# Substitutions in a nanobody against a ribonuclease P protein

The target was the ribonuclease P protein component from the Parcubacteria group.

Target sequence: MLSRQNRIGRKLFLAVLKKGKNFSSENIYIKIADRGKLNGGEALPSPGFAFVVSAKVAKKATERNKLKRQARAITKNVLKSVGRDVYALVFFKPSIKGKKYGEIKVELENLYKKAKII

Starting nanobody, numbered sequentially along the chain: QVQLVESGGGLVQAGGSLRLACIASGRIDDSYIMAWFRQAPGKEREFVAAIIEIVDRTYYGESVKGRFTISRDNAKNTVYLQMNRLKPEDTAVYFCAAVHILHFTSFDSSAYAFWGQGTQVTVSS

This is the structural model for those sequences.
């Protein structure tokens, strides 16, 4: 699981949402911003991630939280390979519903590669 | 099609309170950023507040922070603006607006795709 230090706070979330570059795959969409472009004196550890799951993806909070935990675990496993100071917002499309951990892992890791953060 | 209908405006004395409601119809869900804007006579629309429901985040314009509260009732597909300690400077037409989170670029009014017709709020001295 990603530590609290790798979580994106309120103002940083908005800045990435506003200025981030978009990358997408079949079931996942990400917005990525370089740390330096958002502020020059960033105190928070980099990289930082937020995982966003709409009720359209899963009506039950427990199911949404399970997907977030899976995404955090996948991301932690590649954290050492992150070669950029970035903040990323990771959104799951409704089409992710029913996908298994292994499928989510492959897709998310490939999207991170497409965005050149790993 | 998406429609936004505001209600709850009216005349109130300075120091009083009002609660505005914006009822959304169509396919607006928790993936939309919902916002309130206001426009005083002769001025540009000003950002008041926004809610990003799926991450439980709220944002406020500096002039209303601490006095206004935005909230959402998903069961009624309704966004509220609780306005406390109202000042004459809060007098304006208040508009509800919406944009899908994936299309959001700023809190500028130009970034919002859907708009209500507005409700008048008048705060007397």
């Amino acid at each position: 699981m990603l530590s609290r230090q790798n979580r994106i706070g309120r103002k940083l979330f908005l800045a990435v949402l506003k200025k981030g570059k978009n990358f997408s795959s079949e079931n996942i969409y990400i917005k990525i911003a370089d740390r330096g472009k958002l502020n020059g004196g960033e105190a928070l550890p980099s990289p930082g991630f937020a995982f966003v799951v709409s009720a359209k993806v899963a009506k039950k909070a427990t199911e949404r939280n399970k997907l977030k935990r899976q995404a955090r675990a996948i991301t932690k496993n590649v954290l050492k390979s992150v070669g950029r100071d970035v903040y990323a917002l990771v959104f799951f499309k409704p089409s992710i519903k029913g996908k298994k951990y292994g499928e989510i892992k492959v897709e998310l890791e490939n999207l991170y590669k497409k965005a050149k953060i790993i | 099609q998406v429609q936004l209908v505001e209600s709850g405006g009216g005349l109130v004395q300075a120091g009083g309170s009002l609660r505005l409601a914006c009822i959304a119809s169509g396919r607006i869900d928790d993936s939309y950023i919902m916002a309130w804007f206001r426009q005083a006579p002769g001025k540009e629309r000003e950002f008041v507040a926004a809610i990003i429901e799926i991450v439980d985040r709220t944002y406020y314009g500096e002039s209303v922070k601490g006095r206004f509260t935005i909230s959402r009732d998903n069961a009624k597909n309704t966004v509220y603006l609780q306005m406390n300690r109202l000042k004459p400077e809060d007098t304006a037409v208040y508009f509800c607006a919406a944009v899908h989170i994936l299309h959001f670029t700023s809190f500028d009014s130009s970034a919002y795709a859907f708009w209500g017709q507005g409700t008048q709020v008048t705060v007397s001295s």

No experimental data stand behind these structures or binding outcomes; all are predictions.

1. S106Y was likely detrimental to binding, relative to the starting design, which remained the template. The CDR3 serine had only grazed target K18, and with tyrosine the complex could not be modelled with confidence. The ring may have been too bulky, but the contacts did not settle this.

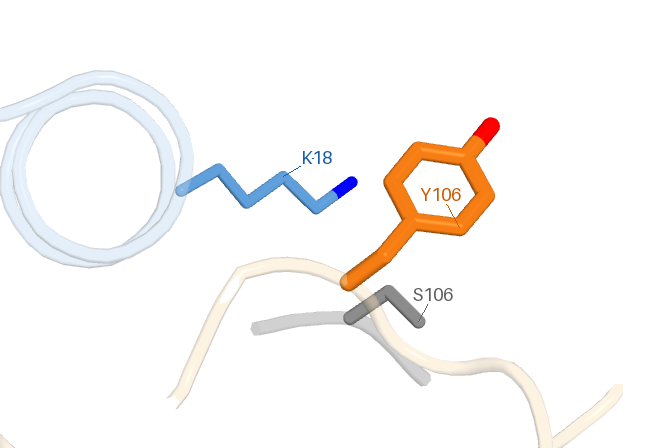
S106Y beside target K18, with the old side chain gray, the new one orange and target residues blue. The close-ups each come from a single predicted structure, whose polar contacts are dashed; the text counts only contacts that most of the models share.

2. Scoring R57P suggested poorer binding. The CDR2 arginine had packed against target R10, whereas proline found no stable partner. Binder D56 formed a salt bridge with R10, but binder V55 left target V52. The new charge pair apparently did not repay the lost packing.

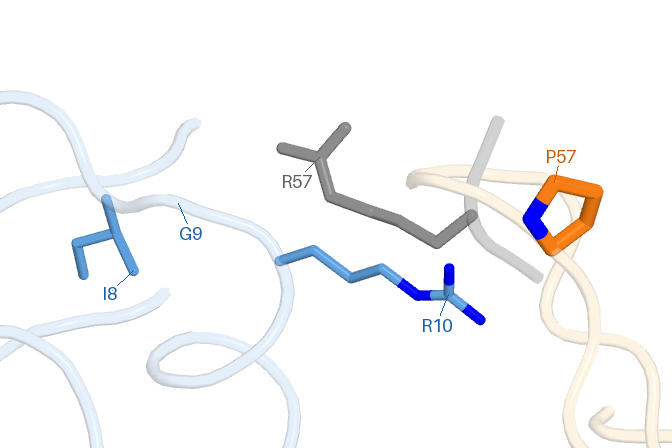
R57P with target I8, G9 and R10.

3. With L102Q, the predicted affinity rose, and this mutant became the template. The CDR3 leucine had rested on target Y29 and F91, and glutamine kept only Y29. Binder F104 lost its packing on target L14 but gained a backbone hydrogen bond to target K31, which may have outweighed the losses and a closer approach between binder R57 and the like-charged target R10.

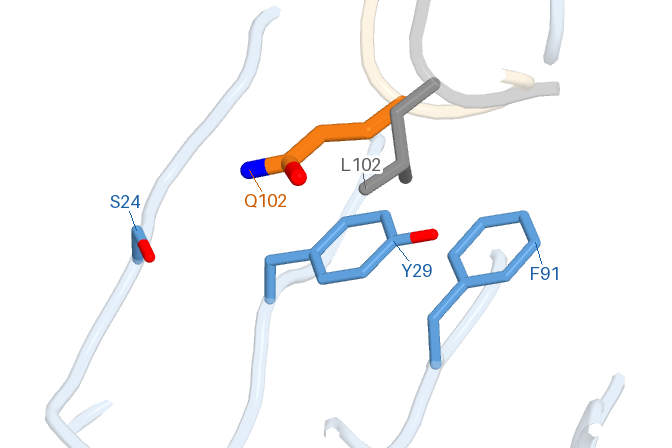
L102Q with target S24, Y29 and F91.

4. T105N was likely neutral for binding, so the template stood. Threonine and asparagine, both small and polar, merely brushed target K18 from CDR3.

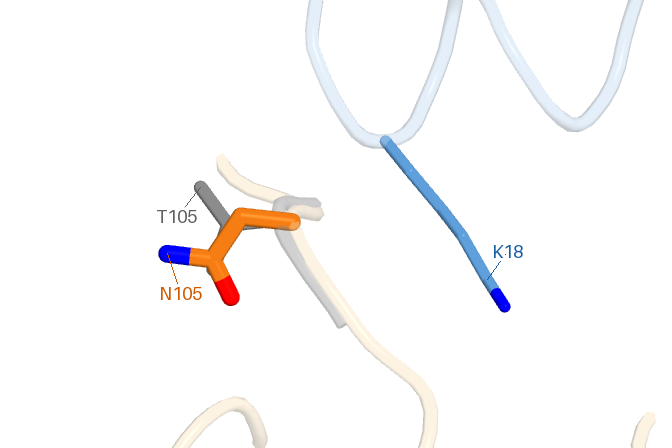
T105N beside target K18.

5. Scoring Q102R suggested essentially unchanged binding, and glutamine stayed. Arginine preserved the packing on target Y29 and added a hydrogen bond to target S24, but brought its positive charge near target K93. Gain and repulsion may have cancelled.

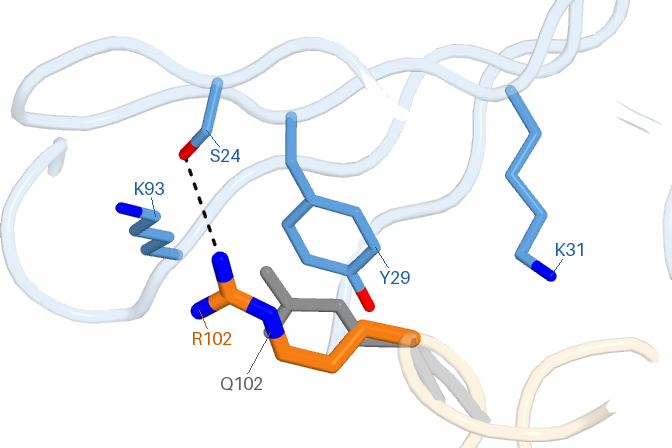
Q102R with target S24, Y29, K31 and K93.

6. With I54Y, the predicted affinity fell sharply. The CDR2 isoleucine had fitted against target V52, V53 and S54. Tyrosine kept the valines but not S54, which also lost its hydrogen bond from binder D30. Binder R57 and F104 picked up packing on target F13 and L14, respectively, yet the ring was probably too large for this site.

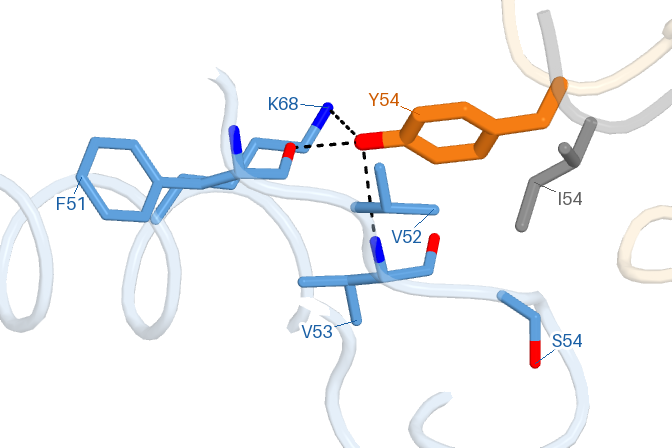
I54Y with target F51, V52, V53, S54 and K68.

7. Together, Y59I, I101Y and F107Y were likely very detrimental to binding. In the template, Y59 of CDR2 and F107 of CDR3 lay on target L14, F107 also met target K18, and I101 of CDR3 covered target L17 and F91. The mutant had no reliable pose. Its fit to this largely hydrophobic patch was presumably spoiled, though no single substitution could be blamed.

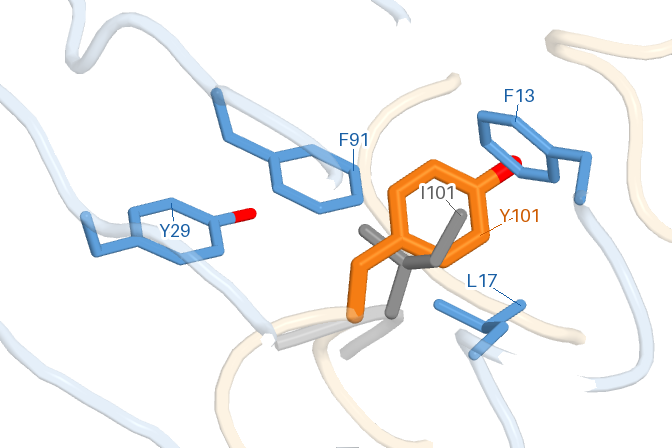
I101Y with target F13, L17, Y29 and F91.

8. Scoring I54K suggested much poorer binding. The isoleucine's packing on target V52 to S54 gave way to a complex that could not be placed confidently. Since lysine and tyrosine both fared badly, the site seemed to need a compact, nonpolar side chain.

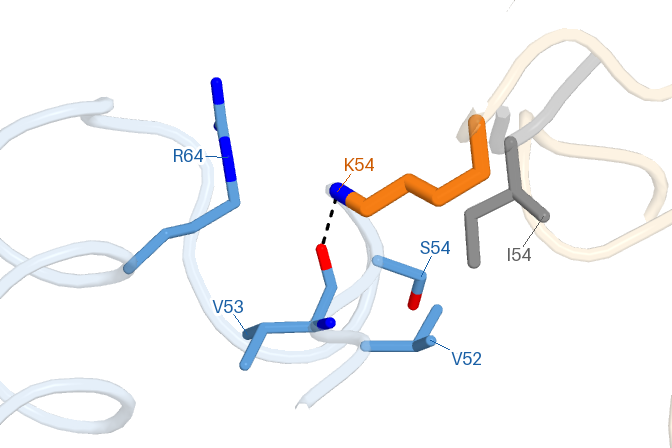
I54K with target V52, V53, S54 and R64.

9. With E53Q, R57F and S110N, the predicted affinity rose, and all were carried into the template. Binder positions 53 in CDR2 and 110 in CDR3 made no lasting contact before or after. Phenylalanine at 57 kept the packing on target R10, removed the like-charge pairing and reached target F13. That was a plausible source of the gain, although R57F was not tested alone.

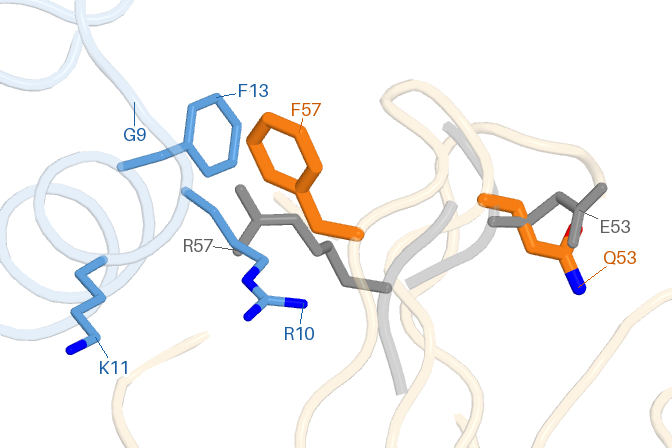
R57F and E53Q with target G9, R10, K11 and F13.

10. H100Y was likely detrimental to binding. The CDR3 histidine had lightly touched target Y29, and tyrosine made no persistent contact, although the backbone of binder Q102 gained a hydrogen bond to Y29. These small shifts did not explain the decline.

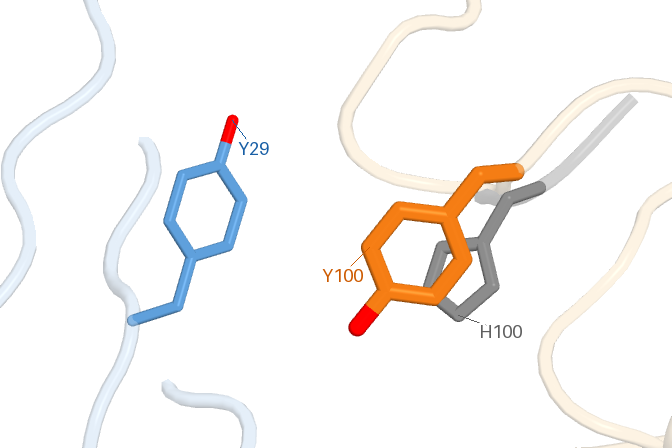
H100Y beside target Y29.

11. Scoring F104E suggested much poorer binding. The CDR3 phenylalanine had lain across target L14, L17 and K18, with its backbone hydrogen-bonded to target K31. The mutant took a different pose, with glutamate against target K21. Even among lysines, a carboxylate appeared to be a poor replacement for a ring covering leucines.

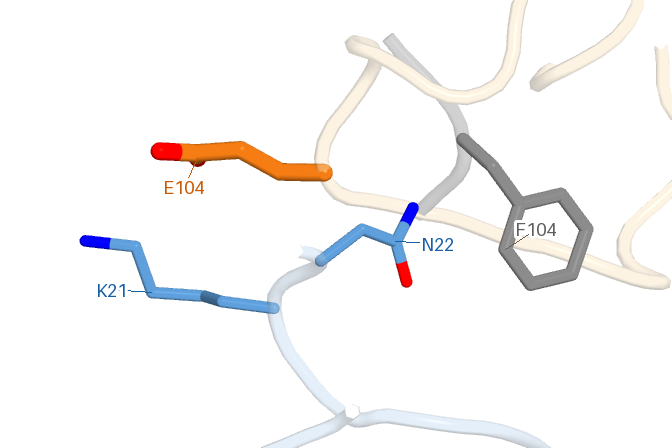
F104E with target K21 and N22, the old binder laid onto the new pose.

12. With F104S, the predicted affinity fell, though less than with glutamate. Serine kept the backbone hydrogen bond to target K31 but lost the packing on target L14, L17 and K18. This suggested that the hydrophobic side chain mattered in its own right.

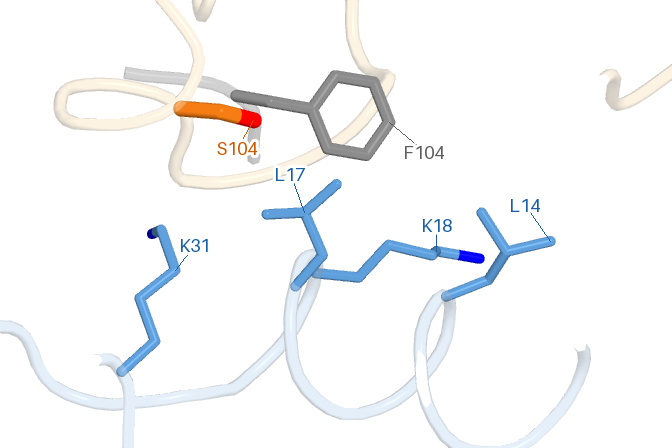
F104S with target L14, L17, K18 and K31.

13. A113P was likely beneficial for binding and joined the template. Neither alanine nor proline at this CDR3 position held a contact with the target, although binder F57 now also packed on target G9. Proline may have stiffened the loop, but the contacts offered little explanation.

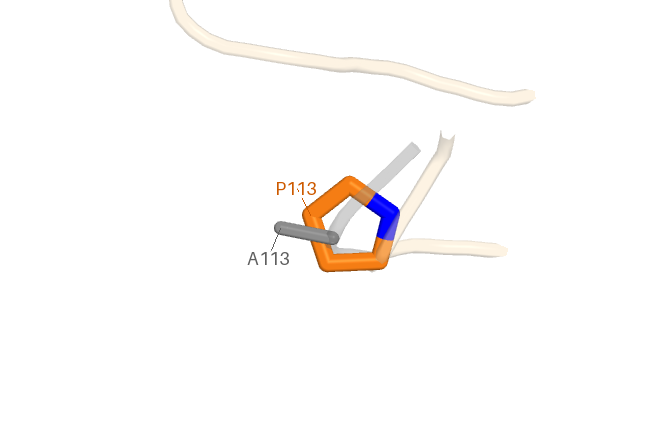
A113P, with no target residue close enough to be drawn.

14. Scoring T105N on this newer template suggested unchanged binding, and threonine was kept. Asparagine skimmed target L17 as well as K18, but the position remained marginal to the interface.

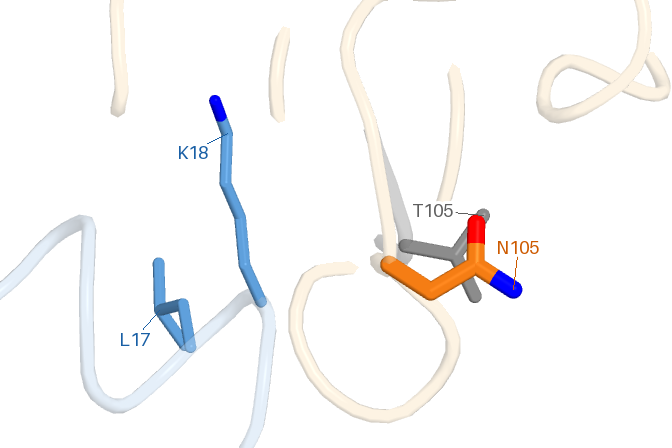
T105N with target L17 and K18.

15. With I52T, the predicted affinity dropped steeply. The CDR2 isoleucine had packed on target F13, and the smaller, polar threonine lost that contact. Binder F57 also left target G9, and binder T58 and Y59 lost their hydrogen bonds to target R10. The isoleucine probably held this whole stretch of loop in place.

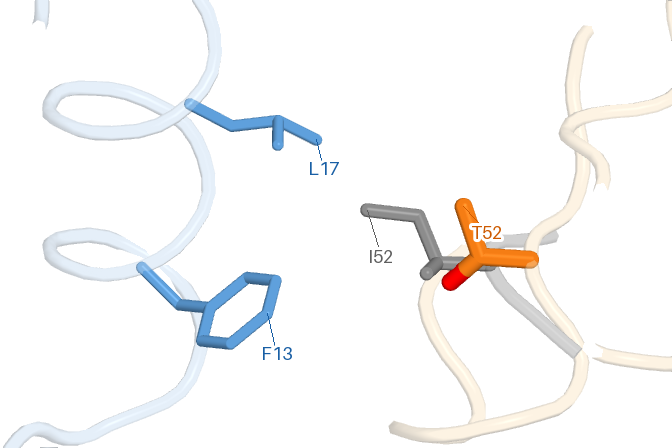
I52T with target F13 and L17.

16. Together, D30S, S31Y and F57G were likely very detrimental to binding. In CDR1, D30 had hydrogen-bonded to target S54 and the A55 backbone, whereas serine scarcely reached S54. Y31 traded the serine's hydrogen bond to target S54 for bonds to the target's V52 and F92 backbones and packing on S54, F91 and F92. Glycine at 57 gave up packing on target G9, R10 and F13, and neighbouring CDR2 contacts loosened. The new contacts, including some in CDR3, apparently could not compensate, but individual effects were inseparable.

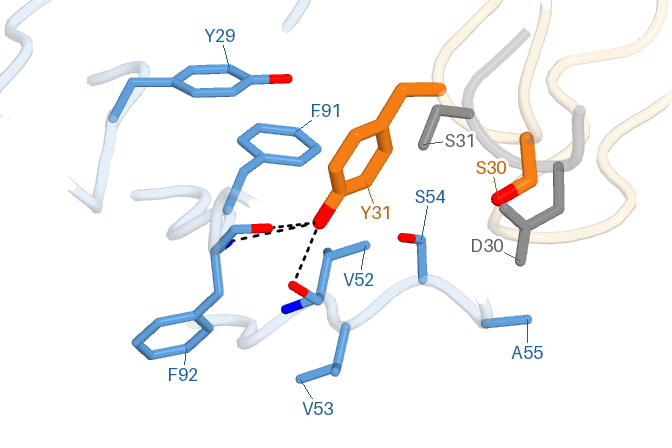
S31Y and D30S with target Y29, V52 to A55, F91 and F92.

17. Scoring F57Y, T58I and F104W together suggested poorer binding. Tryptophan reproduced the contacts of F104. Y57 kept target R10 but exchanged G9 and F13 for L14, while binder residues 58 and 59 lost their hydrogen bonds to R10 and binder I52 left F13. The contacts pointed to CDR2, without isolating a cause.

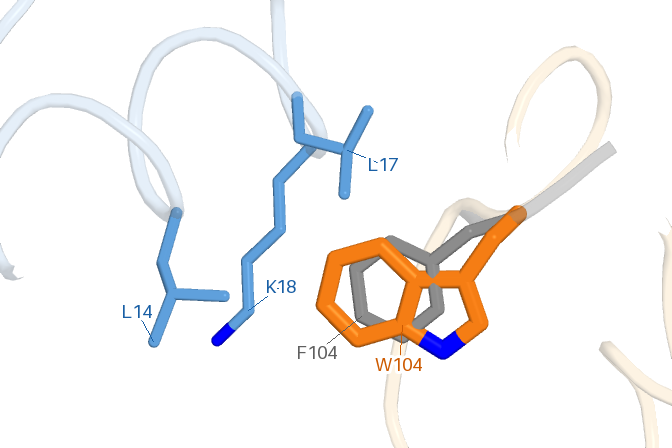
F104W with target L14, L17 and K18.

18. With V99G, the predicted affinity fell. Neither residue engaged the target from this CDR3 position, yet binder I52 lost target F13, binder F57 lost target G9, and binder Y59 lost its bond to the target R10 backbone. The valine may have supported CDR2 from within the nanobody.

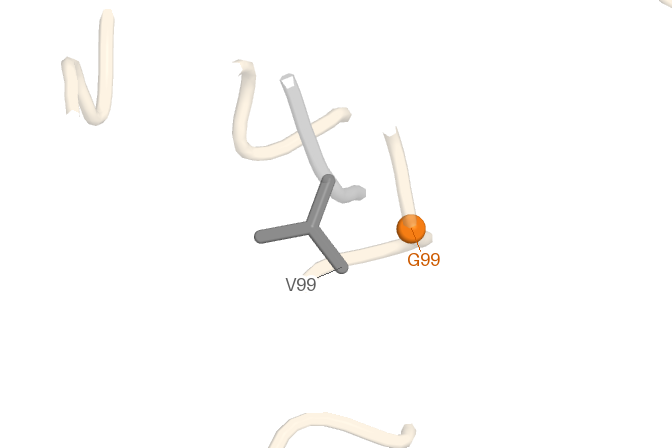
V99G, with no target residue close enough to be drawn.

The best design was mutant 13, carrying E53Q, R57F, L102Q, S110N and A113P. It was predicted to bind far better than the starting nanobody, with moderate confidence in its modelled interface.

Final sequence: QVQLVESGGGLVQAGGSLRLACIASGRIDDSYIMAWFRQAPGKEREFVAAIIQIVDFTYYGESVKGRFTISRDNAKNTVYLQMNRLKPEDTAVYFCAAVHIQHFTSFDSNAYPFWGQGTQVTVSS

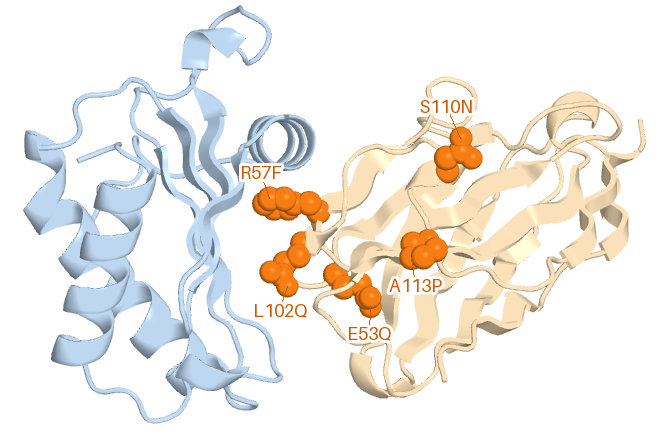
The final complex, with the target pale blue, the binder pale orange and side chains that differ from the start as orange spheres.

Overall, the predictions favored hydrophobic coverage of the target's helical F13, L14 and L17 and its strand residues V52 and F91. On the binder, this meant isoleucine at 52 and 54 and a large nonpolar ring at 104, alongside V55, Y59, I101 and F107. The best design also placed phenylalanine at 57 against target G9, R10 and F13. Around this core, binder D29 paired with target K56, D30 and S31 hydrogen-bonded to target S54, T58 and Y59 to target R10, and the F104 backbone to target K31.

Against target Y29, the predictions preferred a long polar side chain at binder position 102, glutamine or arginine, to leucine. They also favored proline at 113 and valine at 99, neither in direct contact, and tolerated threonine or asparagine at 105. The changes to avoid were bulk or charge at 54, small or acidic residues at 104, threonine at 52, proline at 57, and tyrosine at 100 or 106.